# Fitting a minibinder to Nodulation protein L

A tryptophan, the only one in the target's sequence, marks the binding site on bacterial Nodulation protein L. It belongs to a surface of strands rich in hydrophobic side chains, bordered by more polar loops and helices. The starting binder has 63 residues and three helices.

Target sequence: MTNPARSAEGRARFENVQRAVRLSARLSEIGFDDLEGLNAAFSELIGKPVGQRFMVIPPFSTDCGLNITIGDNVFINQGCHFMDMGGISIGNDVMIGPKVNLVSAGHPLSPAERRNGIVARPISIGNNVWIGAAATILPGVTIADDAVVAAGAVVSRDVPAGTLVAGVPARVLKHL

Starting binder: SRYTVDLESYAENAEFYARAFANMAGLLSPDDLLDDVDDEEIERRFQAGLELFEEWLERARAR

Predicted starting complex, target first:
Amino acid sequence: MTNPARSAEGRARFENVQRAVRLSARLSEIGFDDLEGLNAAFSELIGKPVGQRFMVIPPFSTDCGLNITIGDNVFINQGCHFMDMGGISIGNDVMIGPKVNLVSAGHPLSPAERRNGIVARPISIGNNVWIGAAATILPGVTIADDAVVAAGAVVSRDVPAGTLVAGVPARVLKHL
Amino acid sequence: SRYTVDLESYAENAEFYARAFANMAGLLSPDDLLDDVDDEEIERRFQAGLELFEEWLERARAR
Repeated sequence: MTNPARSAEGRARFENVQRAVRLSARLSEIGFDDLEGLNAAFSELIGKPVGQRFMVIPPFSTDCGLNITIGDNVFINQGCHFMDMGGISIGNDVMIGPKVNLVSAGHPLSPAERRNGIVARPISIGNNVWIGAAATILPGVTIADDAVVAAGAVVSRDVPAGTLVAGVPARVLKHL
Repeated sequence: SRYTVDLESYAENAEFYARAFANMAGLLSPDDLLDDVDDEEIERRFQAGLELFEEWLERARAR
């Protein structure tokens, strides 16, 4: 049985993914020293201007792109994937390490409901945040200002300001 | 163009980009905070990142 609203939403998501794959591939062909080209391609992907002094190292991918907002002085290292259906906001002075996954969408946990759609909850990253290589940030997480996420962490809870979190699942290990 | 970048603005933020380039080169990571790497070693890694950023900036200016 097909819900018309769900079918229209499903078609829009599919078209957004096709667009995102095409634009991500184009971005990934741009040389690292072509800063204007990279900023233009990333701006096209997210459907809005990048912030001042933006830098991304390809490859980069997203499931949509249009739900990403970024501030100034943002550095995104190679191999990152942003699942942005739930929204992803990134503040100022943020360094994102290689192969980081920002996951703002998933499926319902209930087995009975798991195949009934997407659960999307925003990820919010504040200012002066450093996210280590291969970390995964889960739906609905807020990473507050001045926080650091250690390499390989799986962050399932909000990260308090000025803390270092590490591990799977991530826990506060240090106040900075 | 609206996507024209101001490379001097990047140069004025060299401290941030020195750390970003050091991180890109594998010289700095958040795990250094867990390992209590001493300040002199952190400074050396930062300076290496700065050299990488300055080399990149020269290439970007020449393009």

Every structure and binding outcome here comes from computation, and none has been measured.

At the start, binder helix 1 lies across target Arg53, Met55, Phe75 and Met95. Helix 2 meets that tryptophan, Trp130, and helix 3 ends beside target Phe32 and Leu35. Each round changes the baseline, meaning the best binder so far.

## Round 1

With p.Ala11Gly, predicted binding is much weaker. Binder Ala11, in helix 1, has no lasting contact with the target, yet the variant cannot be placed reliably. Glycine makes a backbone more flexible, so it may loosen the helix that presents much of the interface.

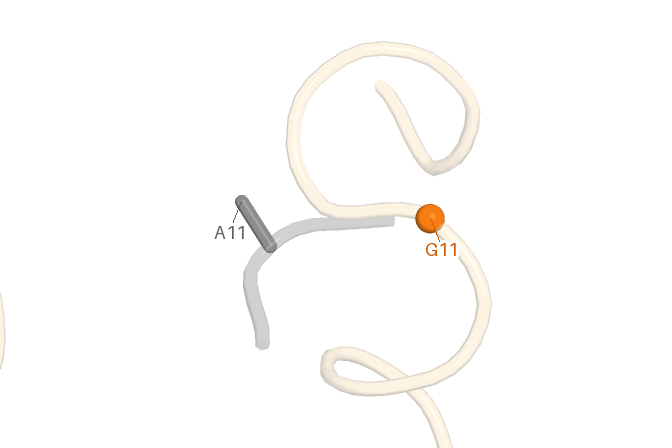
The p.Ala11Gly variant is laid onto the earlier pose, with old side chains gray, new ones orange and target residues blue in all close-ups, though no target residue is near enough to appear here. Only one of the repeated predictions is pictured each time, with dashes for its possible hydrogen bonds; some don't hold up in repeat predictions, and the text doesn't count them.

## Round 2

The change p.Glu15Asp leaves predicted binding essentially unchanged. Neither acid at this helix 1 position steadily touches the target, which may be why shortening it matters little. Binder Arg63 gains a contact with target Asp33, but the change is not kept.

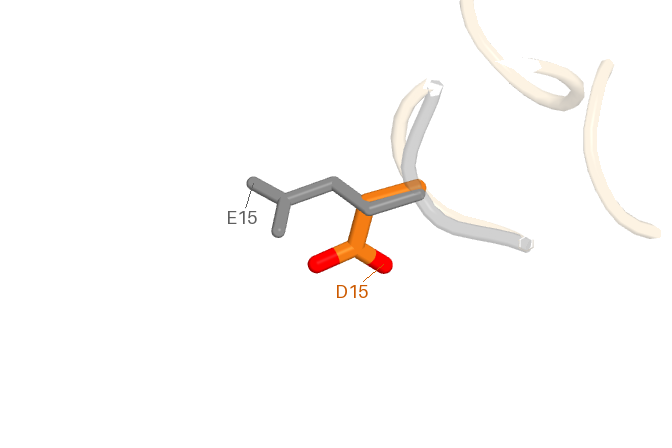
The p.Glu15Asp site, with no target residue close enough to draw.

## Round 3

Together, p.Ala20Tyr and p.Asn23His greatly reduce predicted binding. In the baseline's helix 1, Ala20 rests against target Phe75 and Asn23 hydrogen-bonds to target Asn77. The variant has no dependable binding arrangement. Tyrosine may be too large for a space that suits a methyl group, although the histidine could also be responsible.

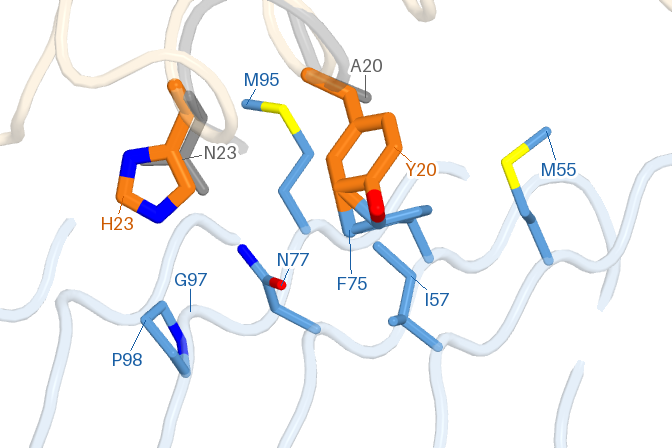
The changes p.Ala20Tyr and p.Asn23His near target Phe75, Asn77 and Met95.

## Round 4

A variant carrying p.Thr4Tyr, p.Arg19Leu and p.Ser29Trp is predicted to bind worse. Beforehand, binder loop residues Thr4 and Ser29 only graze target Glu36 and Trp130, respectively, while Arg19 in helix 1 lies against target Met95. Larger or greasier side chains might seem to offer more packing, but the variant's placement is uncertain and no single change can be blamed.

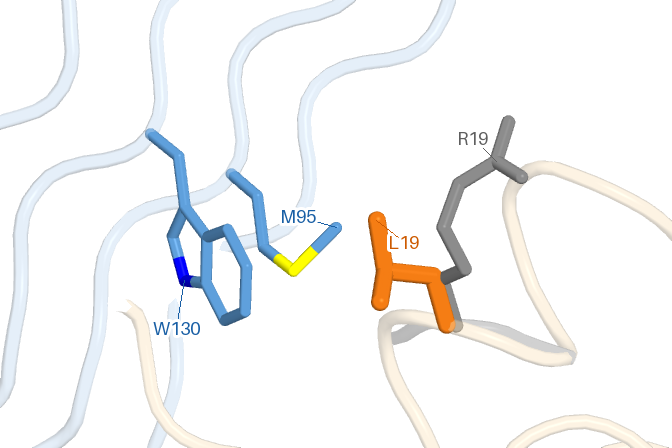
The change p.Arg19Leu beside target Met95 and Trp130.

## Round 5

On its own, p.Phe16His reduces predicted binding. Binder Phe16 projects from helix 1 into a patch formed by target Asn73, Phe75, Asp93, Val94 and Met95. With histidine, the model finds no convincing fit. The smaller, more polar ring is probably a poor match for this partly hydrophobic surface.

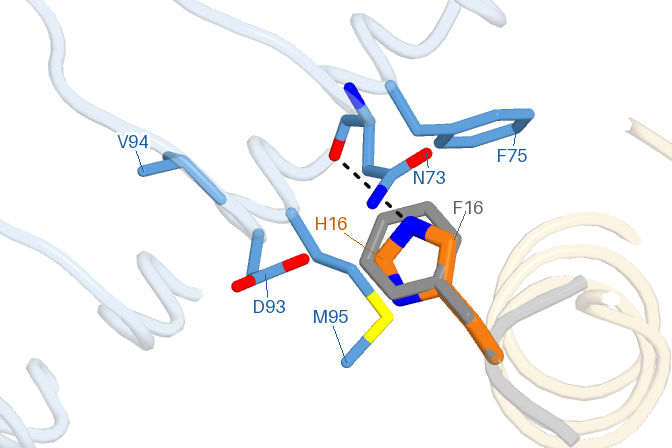
The change p.Phe16His among target Asn73, Phe75, Asp93, Val94 and Met95.

## Round 6

The pair p.Pro30Phe and p.Arg59Lys is inferior by the score. Binder Pro30, in helix 2, nestles against target Trp130, Gly132 and Val148, whereas phenylalanine meets target Ala150 and Leu164. Binder Ser9 also loses its hydrogen bond to target Arg53, and binder Met24 its contact with target Phe75, suggesting a wider shift despite some new contacts near the binder's ends. Position 59 in helix 3 has no steady contact either way, though an indirect effect is possible.

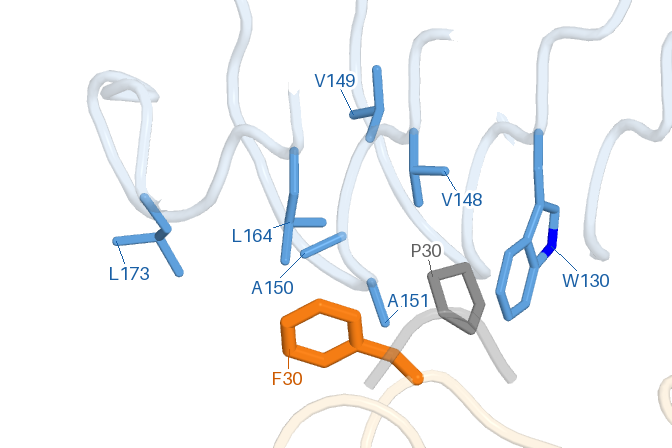
The change p.Pro30Phe with target Trp130, Val148, Ala150 and Leu164.

## Round 7

Combining p.Glu54Leu, p.Trp56His and p.Ala60Val improves predicted binding. All three lie in helix 3. Binder Trp56 covers target Phe32, Leu35 and Met55; histidine instead touches target Phe32 and Asp33 and hydrogen-bonds to the Phe32 backbone. Binder Val60 reaches target Asp33 and Leu35, which alanine does not, while position 54 stays off the interface.

Meanwhile, binder Asn23 trades its hydrogen bond to target Asn77 for contact with target Trp130. Valine may replace some packing given up by the smaller ring, but the contributions cannot be separated. All three changes enter the baseline.

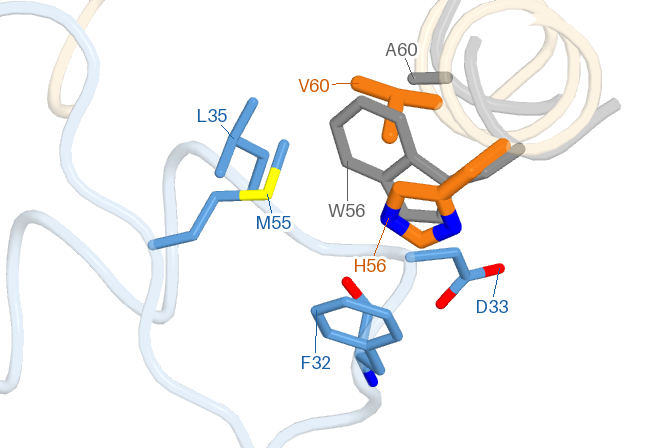
The changes p.Trp56His and p.Ala60Val beside target Phe32, Asp33, Leu35 and Met55.

## Round 8

With p.Tyr17Trp and p.Met24Phe, both in helix 1, predicted binding is stronger. Binder Trp17 retains tyrosine's contacts with target Arg53, Met55 and Phe75. It gives up a hydrogen bond to the Arg53 backbone but touches and hydrogen-bonds to target Asn73.

Binder Phe24, like methionine, meets target Phe32, Ile57 and Phe75, and a rigid ring may suit those aromatic neighbours better. Although binder His56 loses its hydrogen bond, the pair is carried forward, with neither change tested alone.

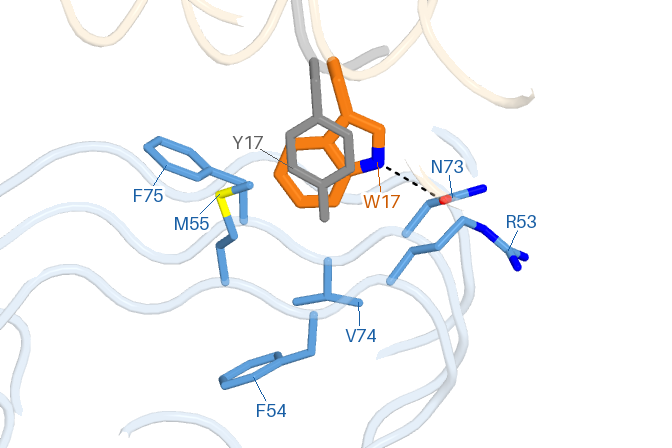
The change p.Tyr17Trp against target Arg53, Met55, Asn73 and Phe75.

## Round 9

The variant with p.Tyr10Asp and p.Pro30Ile is predicted to bind far worse. Binder Tyr10, in helix 1, lies against target Leu35, Arg53, Phe54 and Met55 and hydrogen-bonds to the Phe54 backbone. A short, charged aspartate is unlikely to replace that, and isoleucine may disturb proline's fit at target Trp130. No reliable complex emerges to distinguish these explanations.

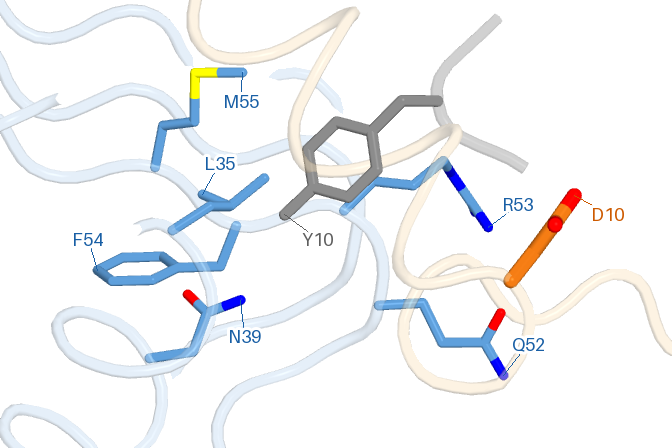
The change p.Tyr10Asp, laid onto the earlier pose, near target Leu35, Arg53, Phe54 and Met55.

## Round 10

After p.Thr4Gly, predicted binding is about the same. In this binder loop, threonine brushes target Glu36, and glycine just skims target Asn39, Gln52 and Arg53. Threonine's side chain seems to contribute little, and it stays in the baseline.

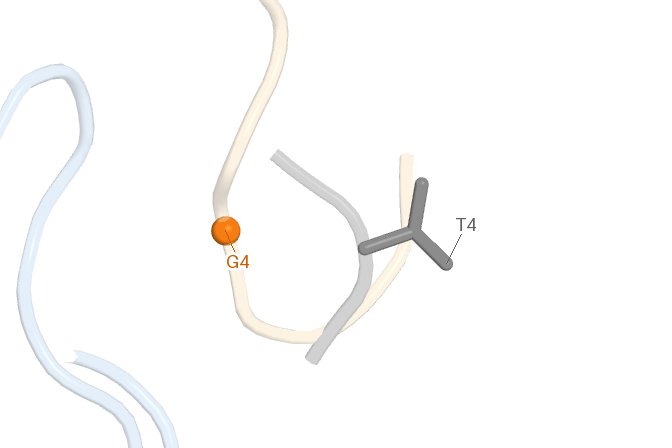
The p.Thr4Gly site, with the old binder laid onto the new pose and no target residue within drawing range.

## Round 11

The single change p.Asp35Arg is far inferior by the score. Neither side chain, in the binder loop after helix 2, holds a contact with the target, so contacts do not explain the result. Reversing a charge in this acidic stretch might alter the loop's shape or its electrostatics.

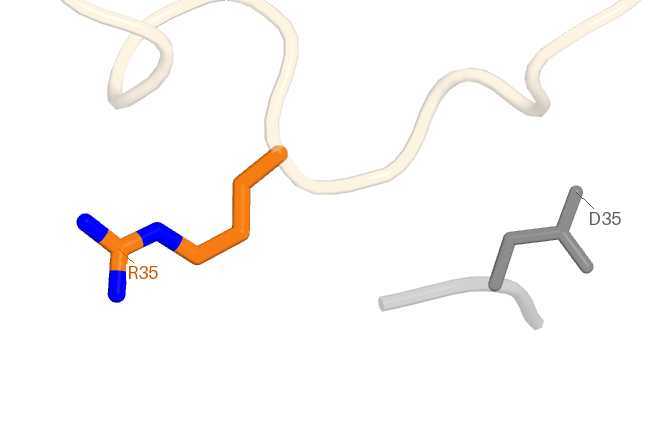
The p.Asp35Arg site, with the old binder laid onto the new pose and no target residue near enough to show.

## Round 12

Introducing p.Leu7Glu, p.Phe21His and p.Phe24Lys sharply reduces predicted binding. Along binder helix 1, Leu7 lightly touches target Leu35, Phe21 meets target Phe32 and Met55, and Phe24 covers the patch around target Ile57. All three become polar or charged, and the variant cannot be positioned with confidence. The cost of stripping water from such groups against a hydrophobic surface is a plausible cause.

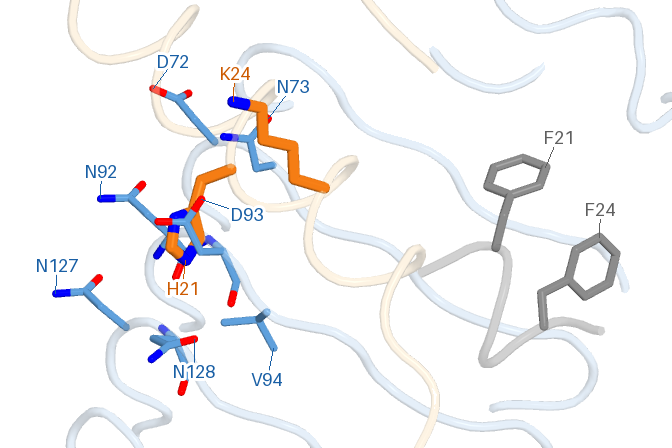
The changes p.Phe21His and p.Phe24Lys, laid onto the earlier pose, with target residues including Asn73, Asp93 and Val94.

## Round 13

With p.Val5His, p.Phe24Tyr and p.Leu34Val, predicted binding is weaker. Binder loop residue Val5 touches target Leu35, Glu36 and Asn39, and its backbone hydrogen-bonds to Glu36; histidine keeps none of this. Binder Tyr24 has the same partners as phenylalanine but brings a hydroxyl to a nonpolar patch. In helix 2, the shorter Val34 retains target Leu173 but loses target Leu164.

Any of these could matter. New polar links, including a salt bridge from binder Asp36 to target Lys174, apparently do not compensate.

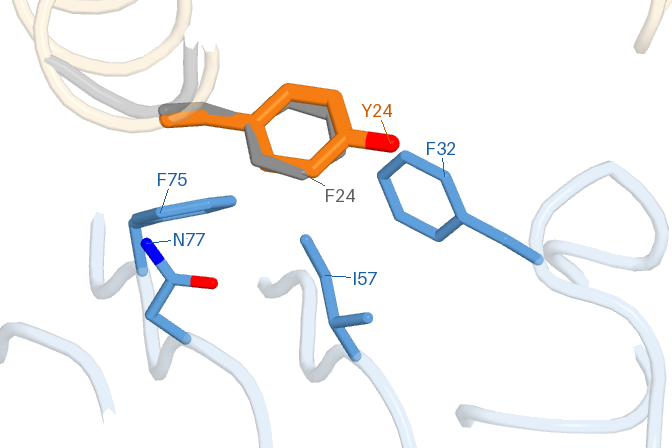
The change p.Phe24Tyr near target Phe32, Ile57, Phe75 and Asn77.

## Round 14

The p.Phe46Val variant is predicted to bind better. Neither residue at this helix 3 position steadily contacts the target, but binder Leu28 now meets target Trp130 and binder Leu33 meets target Leu164. The smaller side chain may let the binder repack, settling helix 2 and its preceding loop against the target. Val46 joins the baseline.

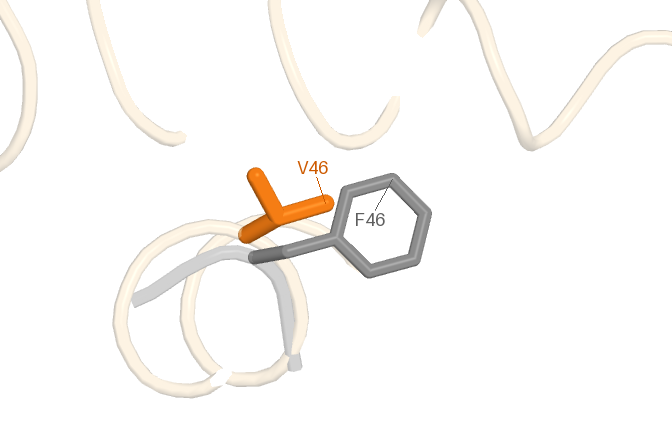
The p.Phe46Val site, with no target residue close enough to appear.

## Round 15

Pairing p.Phe24Pro with p.Asp38Ser makes predicted binding much weaker. Proline removes the binder ring that covers target Phe32, Ile57 and Phe75 and, lacking a backbone NH, may distort helix 1. Binder Asp38 lies in a loop without lasting target contacts, but its replacement could contribute too. The variant has no trustworthy placement.

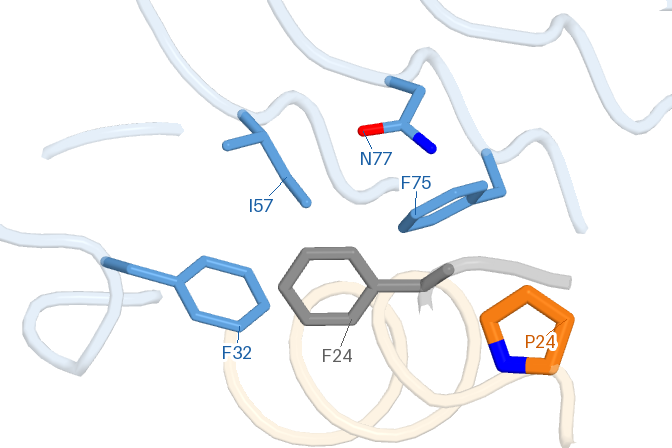
The change p.Phe24Pro, laid onto the earlier pose, beside target Phe32, Ile57, Phe75 and Asn77.

## Round 16

The combination of p.Asn23Thr and p.Leu34Phe is far inferior by the score. In the baseline, Asn23 touches target Trp130 and Leu34 sits against target Leu164 and Leu173. Branched threonine may strain helix 1, or phenylalanine may crowd the helix 2 contact, but the modelled complex is too uncertain to say.

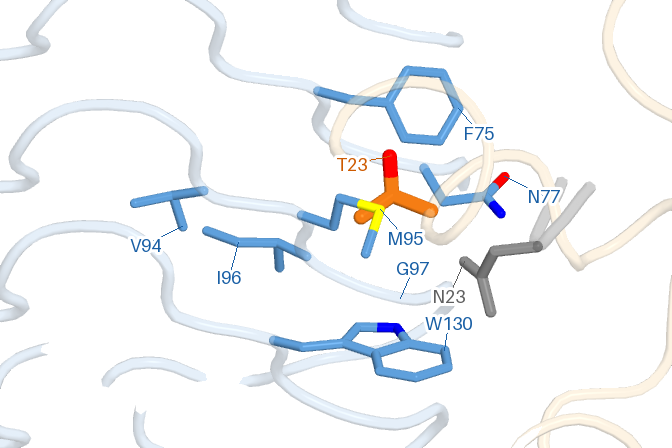
The change p.Asn23Thr, laid onto the earlier pose, near target Asn77, Met95 and Trp130.

## The final design and what the target wants

The best design comes from round 14 and carries p.Tyr17Trp, p.Met24Phe, p.Phe46Val, p.Glu54Leu, p.Trp56His and p.Ala60Val. Its predicted binding is much stronger than the starting binder's, and its interface is modelled with confidence.

Final binder: SRYTVDLESYAENAEFWARAFANFAGLLSPDDLLDDVDDEEIERRVQAGLELFLEHLERVRAR

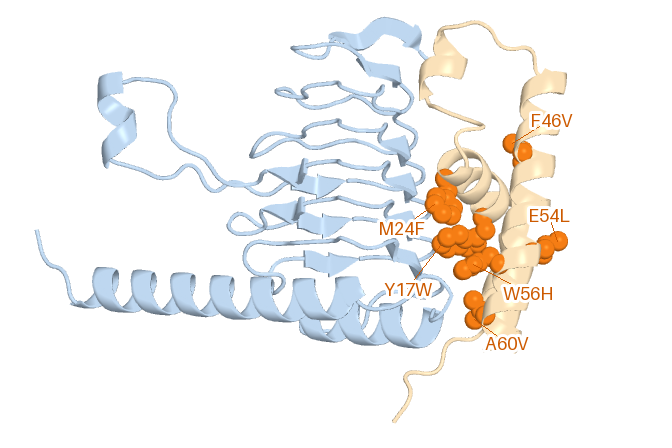
The whole final complex, with the target pale blue, the binder pale orange and side chains that differ from the start as orange spheres.

The predictions favor an aromatic face on binder helix 1. Tyr10, Phe16, Trp17, Phe21 and Phe24 together cover target Phe32, Met55, Ile57, Phe75 and Met95, with Tyr10 and Trp17 also supplying hydrogen bonds. Among these binder positions, only 16 is tested alone. Between the rings, the favored design keeps a small Ala20 and a polar Asn23.

Around this core, the predictions favor moderately sized binder side chains: Val5 at target Leu35, Pro30 at target Trp130, Leu33 and Leu34 at target Leu164, and His56 with Val60 beside target Asp33. Away from the interface, valine is preferred to phenylalanine at binder position 46.

They disfavor polar or charged replacements on the aromatic face, glycine or proline at the helix 1 positions tried, and extra bulk at binder positions 20, 30 and 34, though much of that evidence comes from combined changes. They also favor keeping binder Ala11 and Asp35, since a residue need not touch the target to matter for predicted binding.